The target is CheY, a bacterial chemotaxis protein, and the binder is a nanobody, a single antibody domain that reaches its target mainly through three loops, CDR1, CDR2 and CDR3. Every structure here is predicted, and every verdict on binding is read from those predictions; nothing has been measured. Residues are numbered straight along each chain as shown.

Target, CheY: MTRILILDDDYLVRDMLERLMRRARYDVETAEDGAQALRLHRRHPVDLVITGILTPGEKGLGTLAEFRRSDPAVKIIAISGGGRIGPLSGMRAAALSGADRTFAKPVDTALLLAAVEELSAPPRLRSISSFENTPASQGR

Starting binder: QVQLVESGGGLVQVGGSLRLSCVVSGSDFGLSIIGWYRQAPGKRREMVADIIGNGLPEYAGSVKGRFTISRDNAKKTSYLQMNNVKPEDTGVYYCRLEFGSDYWGQGTQVTVSS

This is the structural model for those sequences.
């Protein structure tokens, strides 16, 4: 079961994304700030993080970078708010900080669901894992 | 102010088809939940179908496989395609939008005749 952590300080966005991912049959955790998100992940690791990036700043990008540094295997989707700087600058910064995918708000939910499904699937090389040490290769 | 306007109701024969429409104005249509509910005479209003954004629809068991919900975000419109209708599908159909608050349309009558 894929475990997803949704990090966004906007409660409406967080609530709607949670309901979307639960309807898609994922196991969902939510956090309103980066410190809470990192504590949740440390106690019970998630497979994928969906995190909001509102503007260039330490709270959004700093948390993303810390997830990447502390857990190289976790998948990260960043959603840029666009703000006054525009979504392209935030999306590029998130990618440089280690995001696997980036989206602009307002989020296209069908494309978001497709990205989650893709990132949750085993790598193609791992799909022939009958020639690998199976438990280790699927775990990390 | 949010307004929801249903249309497409009317008389339909058992086994027939009908398409309901709901046009939404005055609200962000993207990451909202839009759904269809119905109320038969003497019964409580019940969920028929809903969809989150343009993603995952859900259906009441009594209509699964016969009804299809969809939405067109560019037109801010939701559709309920009703196929193979049965007498128990008779009722007033209401559109609902959930985005922070709940918003309801006035309803459109669907009557299934044998």
């Amino acid at each position: 079961m894929t475990r997803i952590l949704i990090l966004d300080d906007d409660y409406l966005v967080r609530d709607m994304l949670e309901r979307l991912m639960r309807r898609a049959r994922y196991d969902v955790e939510t956090a309103e700030d980066g410190a809470q998100a990192l504590r949740l992940h440390r106690r019970h690791p998630v497979d994928l993080v969906i995190t909001g990036i509102l503007t260039p700043g330490e709270k959004g990008l700093g948390t993303l970078a810390e997830f990447r540094r502390s857990d190289p295997a976790v998948k990260i989707i960043a959603i840029s708010g666009g703000g006054r700087i525009g979504p392209l600058s935030g999306m590029r910064a998130a990618a440089l900080s280690g995001a696997d995918r980036t989206f602009a708000k307002p989020v296209d939910t069908a494309l978001l669901l497709a990205a989650v499904e893709e990132l949750s699937a085993p790598p193609r090389l791992r799909s022939i894992s009958s020639f690998e040490n199976t438990p280790a290769s699927q775990g990390r | 102010q949010v307004q929801l306007v249903e249309s497409g109701g009317g008389l339909v024969q058992v086994g027939g088809s009908l398409r309901l429409s709901c046009v939404v104005s005055g609200s962000d249509f993207g990451l909202s939940i839009i759904g269809w509910y119905r109320q038969a005479p003497g019964k409580r209003r019940e969920m028929v179908a809903d969809i989150i954004g343009n993603g995952l629809p859900e259906y009441a068991g009594s209509v699964k496989g016969r009804f299809t919900i969809s939405r067109d975000n560019a037109k801010k419109t939701s559709y309920l395609q009703m196929n193979n209708v049965k007498p128990e599908d008779t009722g007033v159909y209401y559109c609902r939008l959930e985005f922070g608050s709940d918003y309801w349309g006035q309803g459109t009558q669907v009557t299934v005749s044998s």

In the starting model, the nanobody sits against helical surfaces of CheY. From CDR1, binder L31 and I33 pack on target M16, and I33 also reaches target R19. CDR2 supplies most of the contacts. Binder D50 and E58 form salt bridges with target R23, I52 packs on target R19, L20 and R23, and L56 packs on target R23, A24 and L113. Binder N54 and G55 hydrogen-bond around target T109. From CDR3, binder E98 forms a salt bridge with target R19. The surface is thus mixed: greasy patches lie beside positively charged arginines.

In this model, E58R appears to leave the binder better at binding the target, by a plain margin. Residue 58 is in CDR2, where the binder's E58 packs on target R23 and pairs with its charge. The replacement R58 still packs on R23, but now brings a like charge close to it. Losing a salt bridge would normally be expected to hurt, so the contacts do not explain the gain. This mutant becomes the running best, and R58 is carried forward.

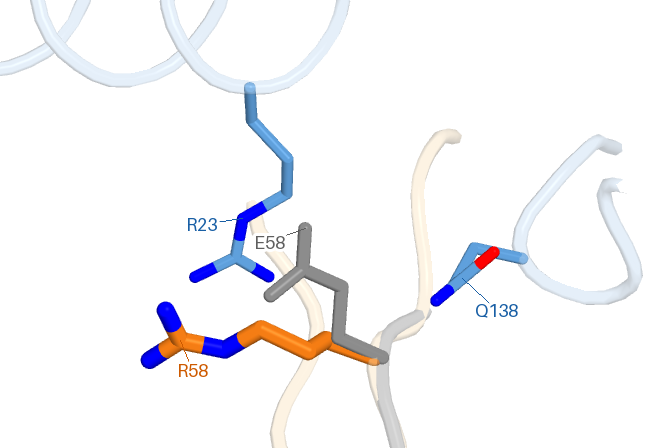
Close-up of E58R near target R23 and Q138, with the old side chain in gray, the new one in orange and the target's residues in blue. Dashes in these pictures mark polar contacts in a single prediction; the text follows the consensus of the predictions, so the two can differ.

Carrying E98Y, the binder is, in relation to the running best, severely impaired in predicted binding. E98 is in CDR3, where its negative charge pairs with target R19. Tyrosine has no such charge to offer, and the likely loss of that salt bridge is a reasonable inference for the decline. The model finds no dependable placement for this mutant, so its new contacts cannot be read. The running best keeps E98.

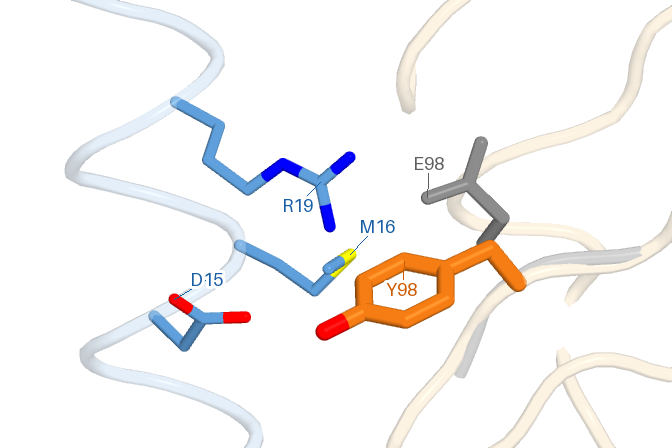
Close-up of E98Y, with target D15, M16 and R19 drawn.

A change is made to the binder: P57A. The predicted outcome for binding is a large decline. P57 is in CDR2, between L56 and R58, and makes only slight contact with target R23. Little direct contact is therefore at stake. Proline is more rigid than alanine, so the replacement may loosen the loop that holds its neighbors in place, though this is only an inference. The mutant's pose is too uncertain to show what happens instead. P57 stays.

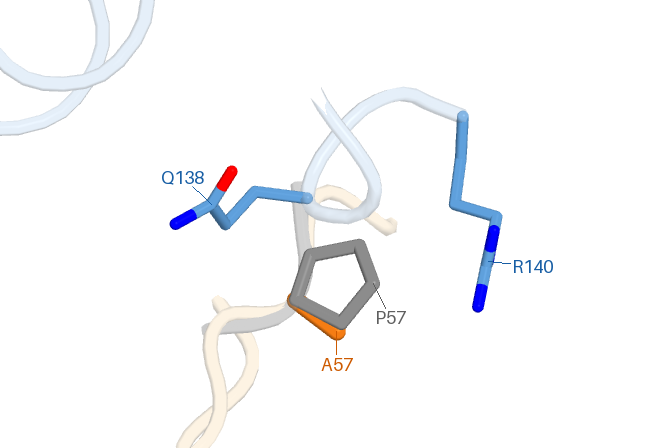
Close-up of P57A, with target Q138 and R140 drawn.

In this model, I33W appears to leave the binder far worse at binding the target. I33 is in CDR1 and packs on target M16 and R19. Tryptophan is also largely nonpolar, but it is much bulkier, and the space beside M16 may not admit it. No reliable pose emerges for the mutant, so that clash remains a suggestion. The running best retains I33.

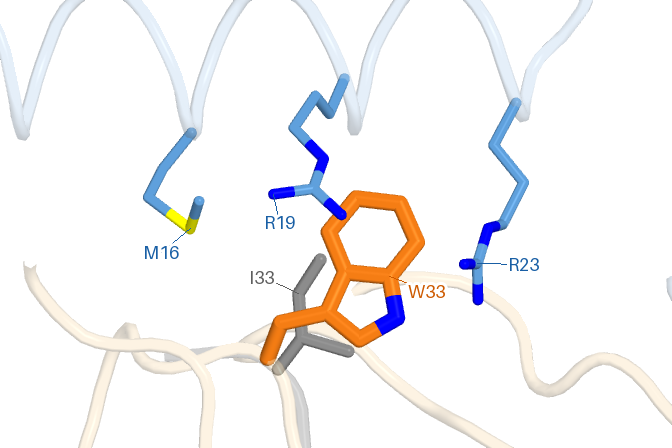
Close-up of I33W, with target M16, R19 and R23 drawn.

Carrying G55V, the binder is, in relation to the running best, greatly improved in predicted binding. In CDR2, G55 has no side chain to pack and meets target T109 through a backbone hydrogen bond. V55 gives up that bond and packs on target T109, A110 and L113. Elsewhere, binder L31 loses its packing on V13, I33 its packing on R19, and N54 its hydrogen bond to D108. A likely reason for the gain is that a nonpolar side chain now covers a partly nonpolar patch. This mutant is the new running best, carrying both R58 and V55.

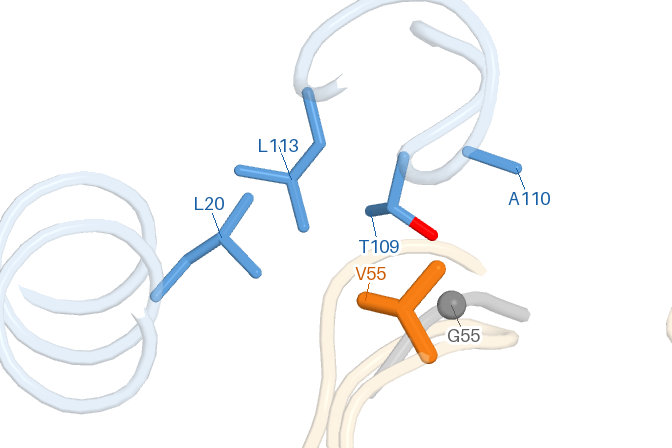
Close-up of G55V, with target L20, T109, A110 and L113 drawn.

A change is made to the binder: G100Y. The predicted outcome for binding is a large decline. G100 is in CDR3 and only grazes target L12. Y100 packs on L12 properly, yet the neighboring binder residue F99 loses its packing on target M16. The large new side chain may gain its own contact by disturbing its neighbor's. The lesson is that an added contact need not be a net gain. G100 is kept.

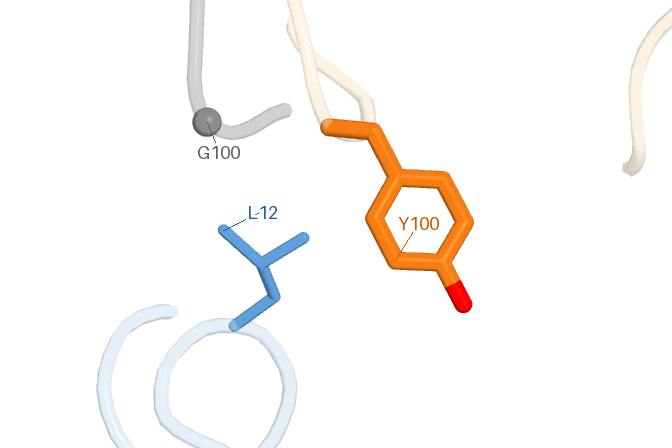
Close-up of G100Y, with target L12 drawn.

In this model, S32G appears to leave the binder worse at binding the target, by a plain margin. S32 is in CDR1, and its contact with target M16 is marginal both before and after the replacement. What changes is next door: binder L31 no longer packs on target L17. Glycine is more flexible than serine, which may leave L31 less well held. The running best still has S32.

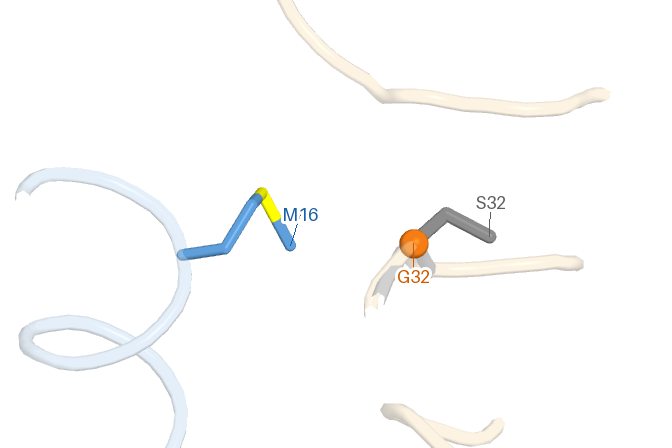
Close-up of S32G, with target M16 drawn.

Carrying I51K, the binder is, in relation to the running best, plainly impaired in predicted binding. I51 is in CDR2 and touches target R23 only lightly, and K51 does the same. The recorded contacts therefore do not account for the decline. Lysine is both longer and charged, and either property could suit this spot poorly; this mutant alone cannot separate them. I51 remains.

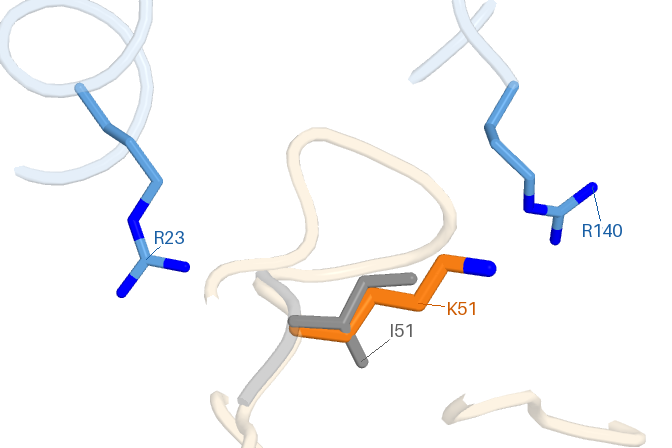
Close-up of I51K, with target R23 and R140 drawn.

A change is made to the binder: R58H. The predicted outcome for binding is a plain decline. The running best has R58 packed on target R23, with the two like charges close together. H58 keeps the packing and no longer shows the close like charge, which might have been expected to help. It does not, and the contacts give no clear reason. Histidine is shorter than arginine, so lost reach is one possibility. R58 is retained.

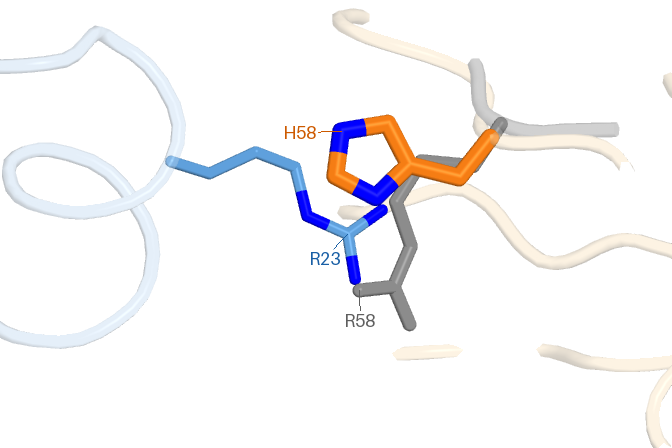
Close-up of R58H, with target R23 drawn.

In this model, I33F appears to leave the binder far worse at binding the target. In the running best, I33 packs on target M16 from CDR1. F33 spreads over target M16, R19 and R23 but makes only faint contact with each. As with tryptophan here, the replacement is nonpolar but larger than isoleucine, so excess size is a plausible common cause. I33 stays in the running best.

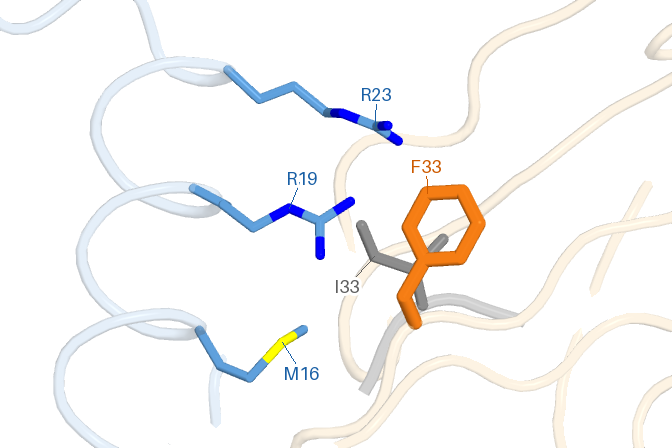
Close-up of I33F, with target M16, R19 and R23 drawn.

Carrying L31Y, the binder is, in relation to the running best, plainly impaired in predicted binding. L31, in CDR1, packs on target M16 and L17. Y31 keeps M16, loses L17, and turns partly to target V107, where it packs and its side chain hydrogen-bonds to the backbone. The new polar contact apparently does not repay the lost nonpolar one. The running best keeps L31.

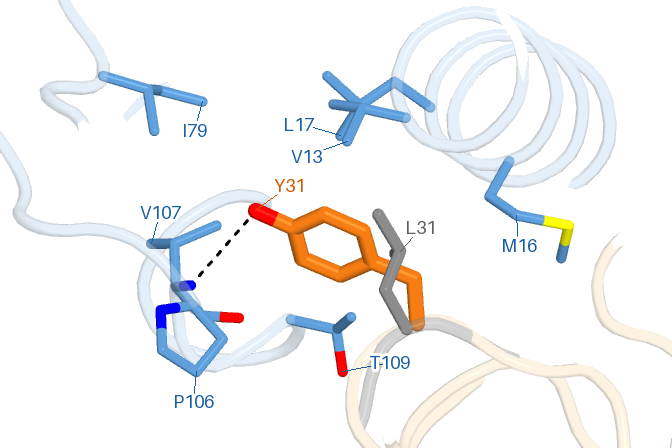
Close-up of L31Y, with target V13, M16, L17, I79, P106, V107 and T109 drawn.

A change is made to the binder: L31Q. The predicted outcome for binding is a large decline. Here L31's packing on target M16 and L17 disappears altogether. Q31 packs on target P106, and its side chain hydrogen-bonds to the backbone of V107. Binder I33 and F99 also lose their packing on M16, although I33 picks up R19. Glutamine is polar, a poor substitute for leucine on a greasy patch, which probably contributes. L31 is kept.

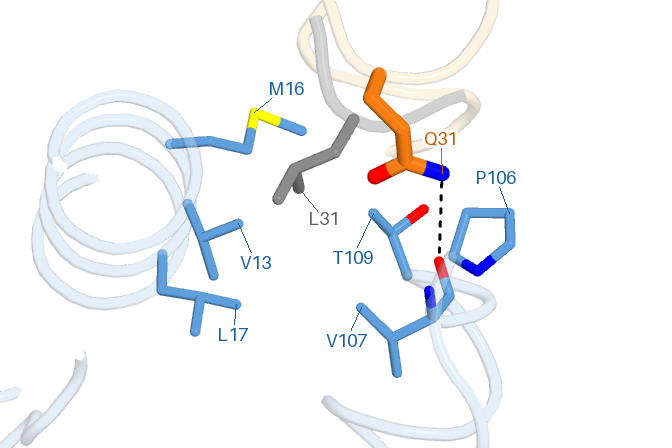
Close-up of L31Q, with target V13, M16, L17, P106, V107 and T109 drawn.

In this model, I51F appears to leave the binder far worse at binding the target. F51, like I51 before it, touches target R23 only lightly, so the contacts again leave the result unexplained. Phenylalanine carries no charge, so charge cannot be the whole story at this CDR2 position. It shares with lysine a larger side chain than isoleucine's, and limited room is a tentative explanation for both. The running best retains I51.

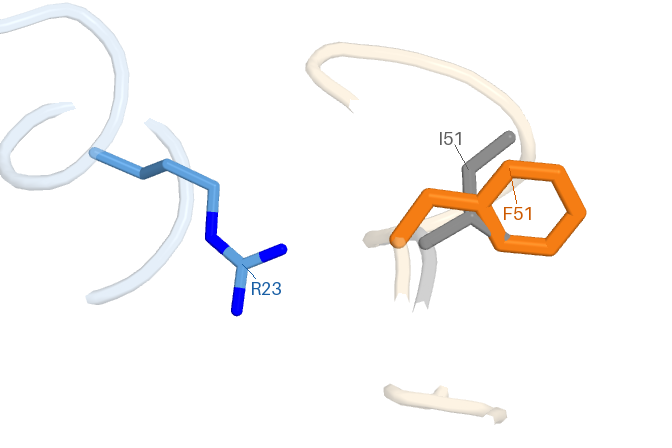
Close-up of I51F, with target R23 drawn.

Carrying D50L, the binder is, in relation to the running best, severely impaired in predicted binding. D50 is in CDR2 and forms a salt bridge with target R23. Leucine is nonpolar and cannot replace that charge pairing, which likely matters here. The mutant has no trustworthy pose, so its own contacts stay unknown. D50 remains.

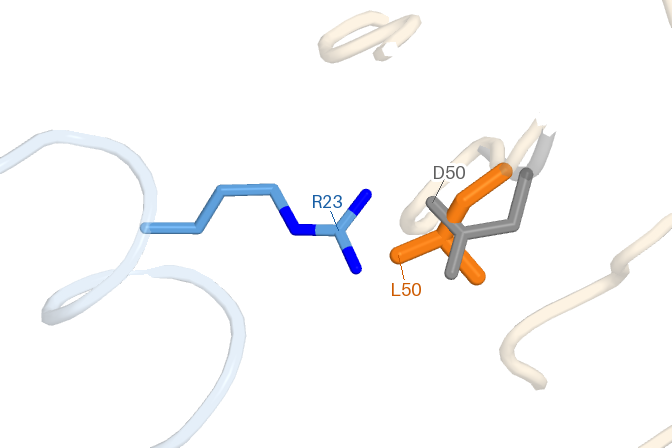
Close-up of D50L, with target R23 drawn.

A change is made to the binder: F99L. The predicted outcome for binding is essentially no change. F99, in CDR3, packs on target L12 and M16; L99 keeps M16 but gives up L12. Both side chains are nonpolar, which may be enough at this position, and an aromatic ring does not seem essential. With no gain to carry forward, the running best keeps F99.

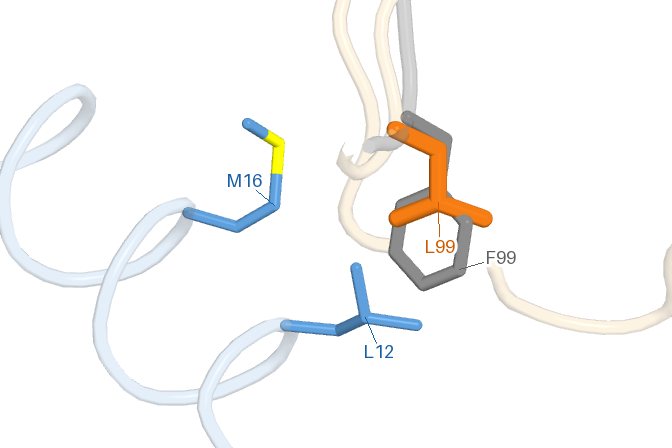
Close-up of F99L, with target L12 and M16 drawn.

In this model, V55A appears to leave the binder about as good at binding the target, neither clearly better nor worse. V55 packs on target T109, A110 and L113, while the smaller A55 keeps the first two and loses L113. Around it, binder L31 gains packing on V13, I52 a backbone hydrogen bond to T109, and N54 a hydrogen bond to D108, while I52 loses its packing on R19. These shifts may offset one another. V55 stays in the running best.

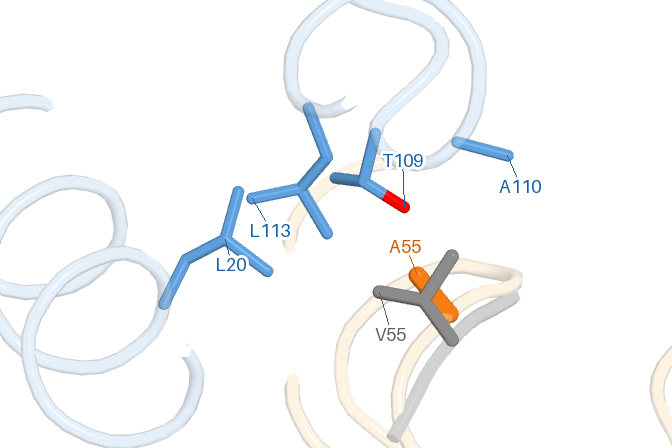
Close-up of V55A, with target L20, T109, A110 and L113 drawn.

Carrying R58Y, the binder is, in relation to the running best, severely impaired in predicted binding. R58 packs on target R23, whereas Y58 barely reaches it. Tyrosine's aromatic ring does not make up for the weaker contact, a likely part of the decline. The running best still carries R58.

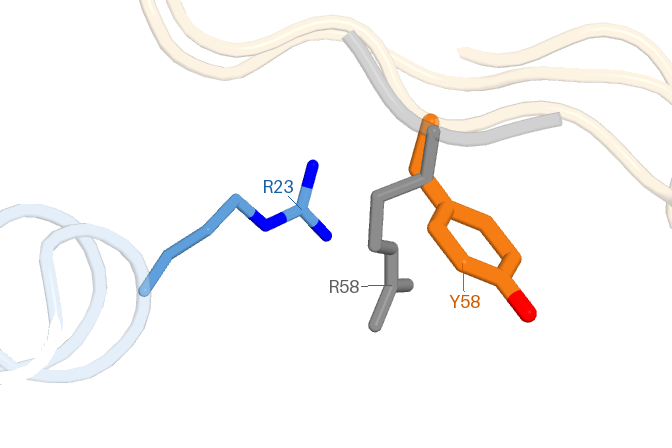
Close-up of R58Y, with target R23 drawn.

A change is made to the binder: V55P. The predicted outcome for binding is a large decline. P55 still packs on target A110 and L113 but loses T109, while binder L31 gains packing on V107. Proline is nonpolar like valine, so greasiness alone is not sufficient here. Its rigid ring may suit the loop poorly, though the contacts do not prove it. V55 is kept.

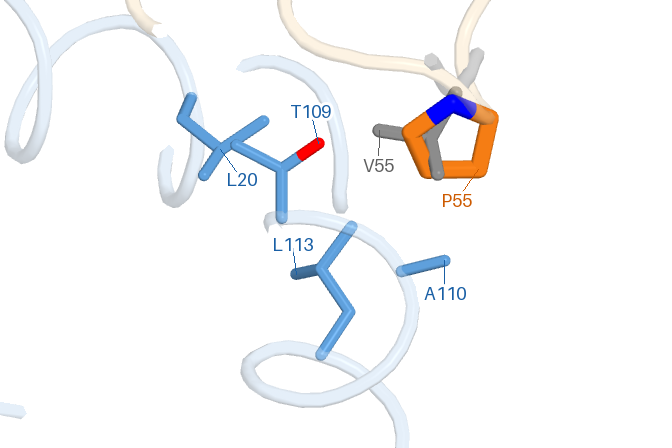
Close-up of V55P, with target L20, T109, A110 and L113 drawn.

The overall best is therefore the mutant carrying E58R and G55V, predicted to bind far better than the starting design.

Final binder: QVQLVESGGGLVQVGGSLRLSCVVSGSDFGLSIIGWYRQAPGKRREMVADIIGNVLPRYAGSVKGRFTISRDNAKKTSYLQMNNVKPEDTGVYYCRLEFGSDYWGQGTQVTVSS

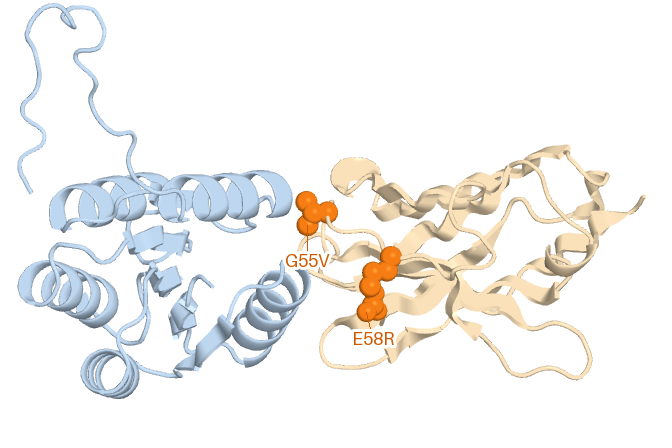
The whole final complex, with the target in pale blue, the binder in pale orange, and the side chains that differ from the start as orange spheres.

What does this target want from a binder? Around target M16 and L17, the predictions favor nonpolar side chains of fitting size: leucine at 31 and isoleucine at 33. Polar replacements at 31 and larger aromatics at 33 are best avoided. At 99, phenylalanine and leucine serve about equally well.

Near target T109 and A110, they favor a small nonpolar side chain at 55. Valine and alanine are nearly equal, while proline is to be avoided. Beside the arginines, they favor keeping the acids D50, facing R23, and E98, facing R19, though only one replacement was tried at each. Position 58 warns against a simple charge rule: arginine does better than glutamate, histidine or tyrosine despite lying close to R23, and the reason remains open.

Finally, residues with little direct contact still matter. The predictions favor keeping S32, I51, P57 and G100, perhaps because they help the loops hold their shape.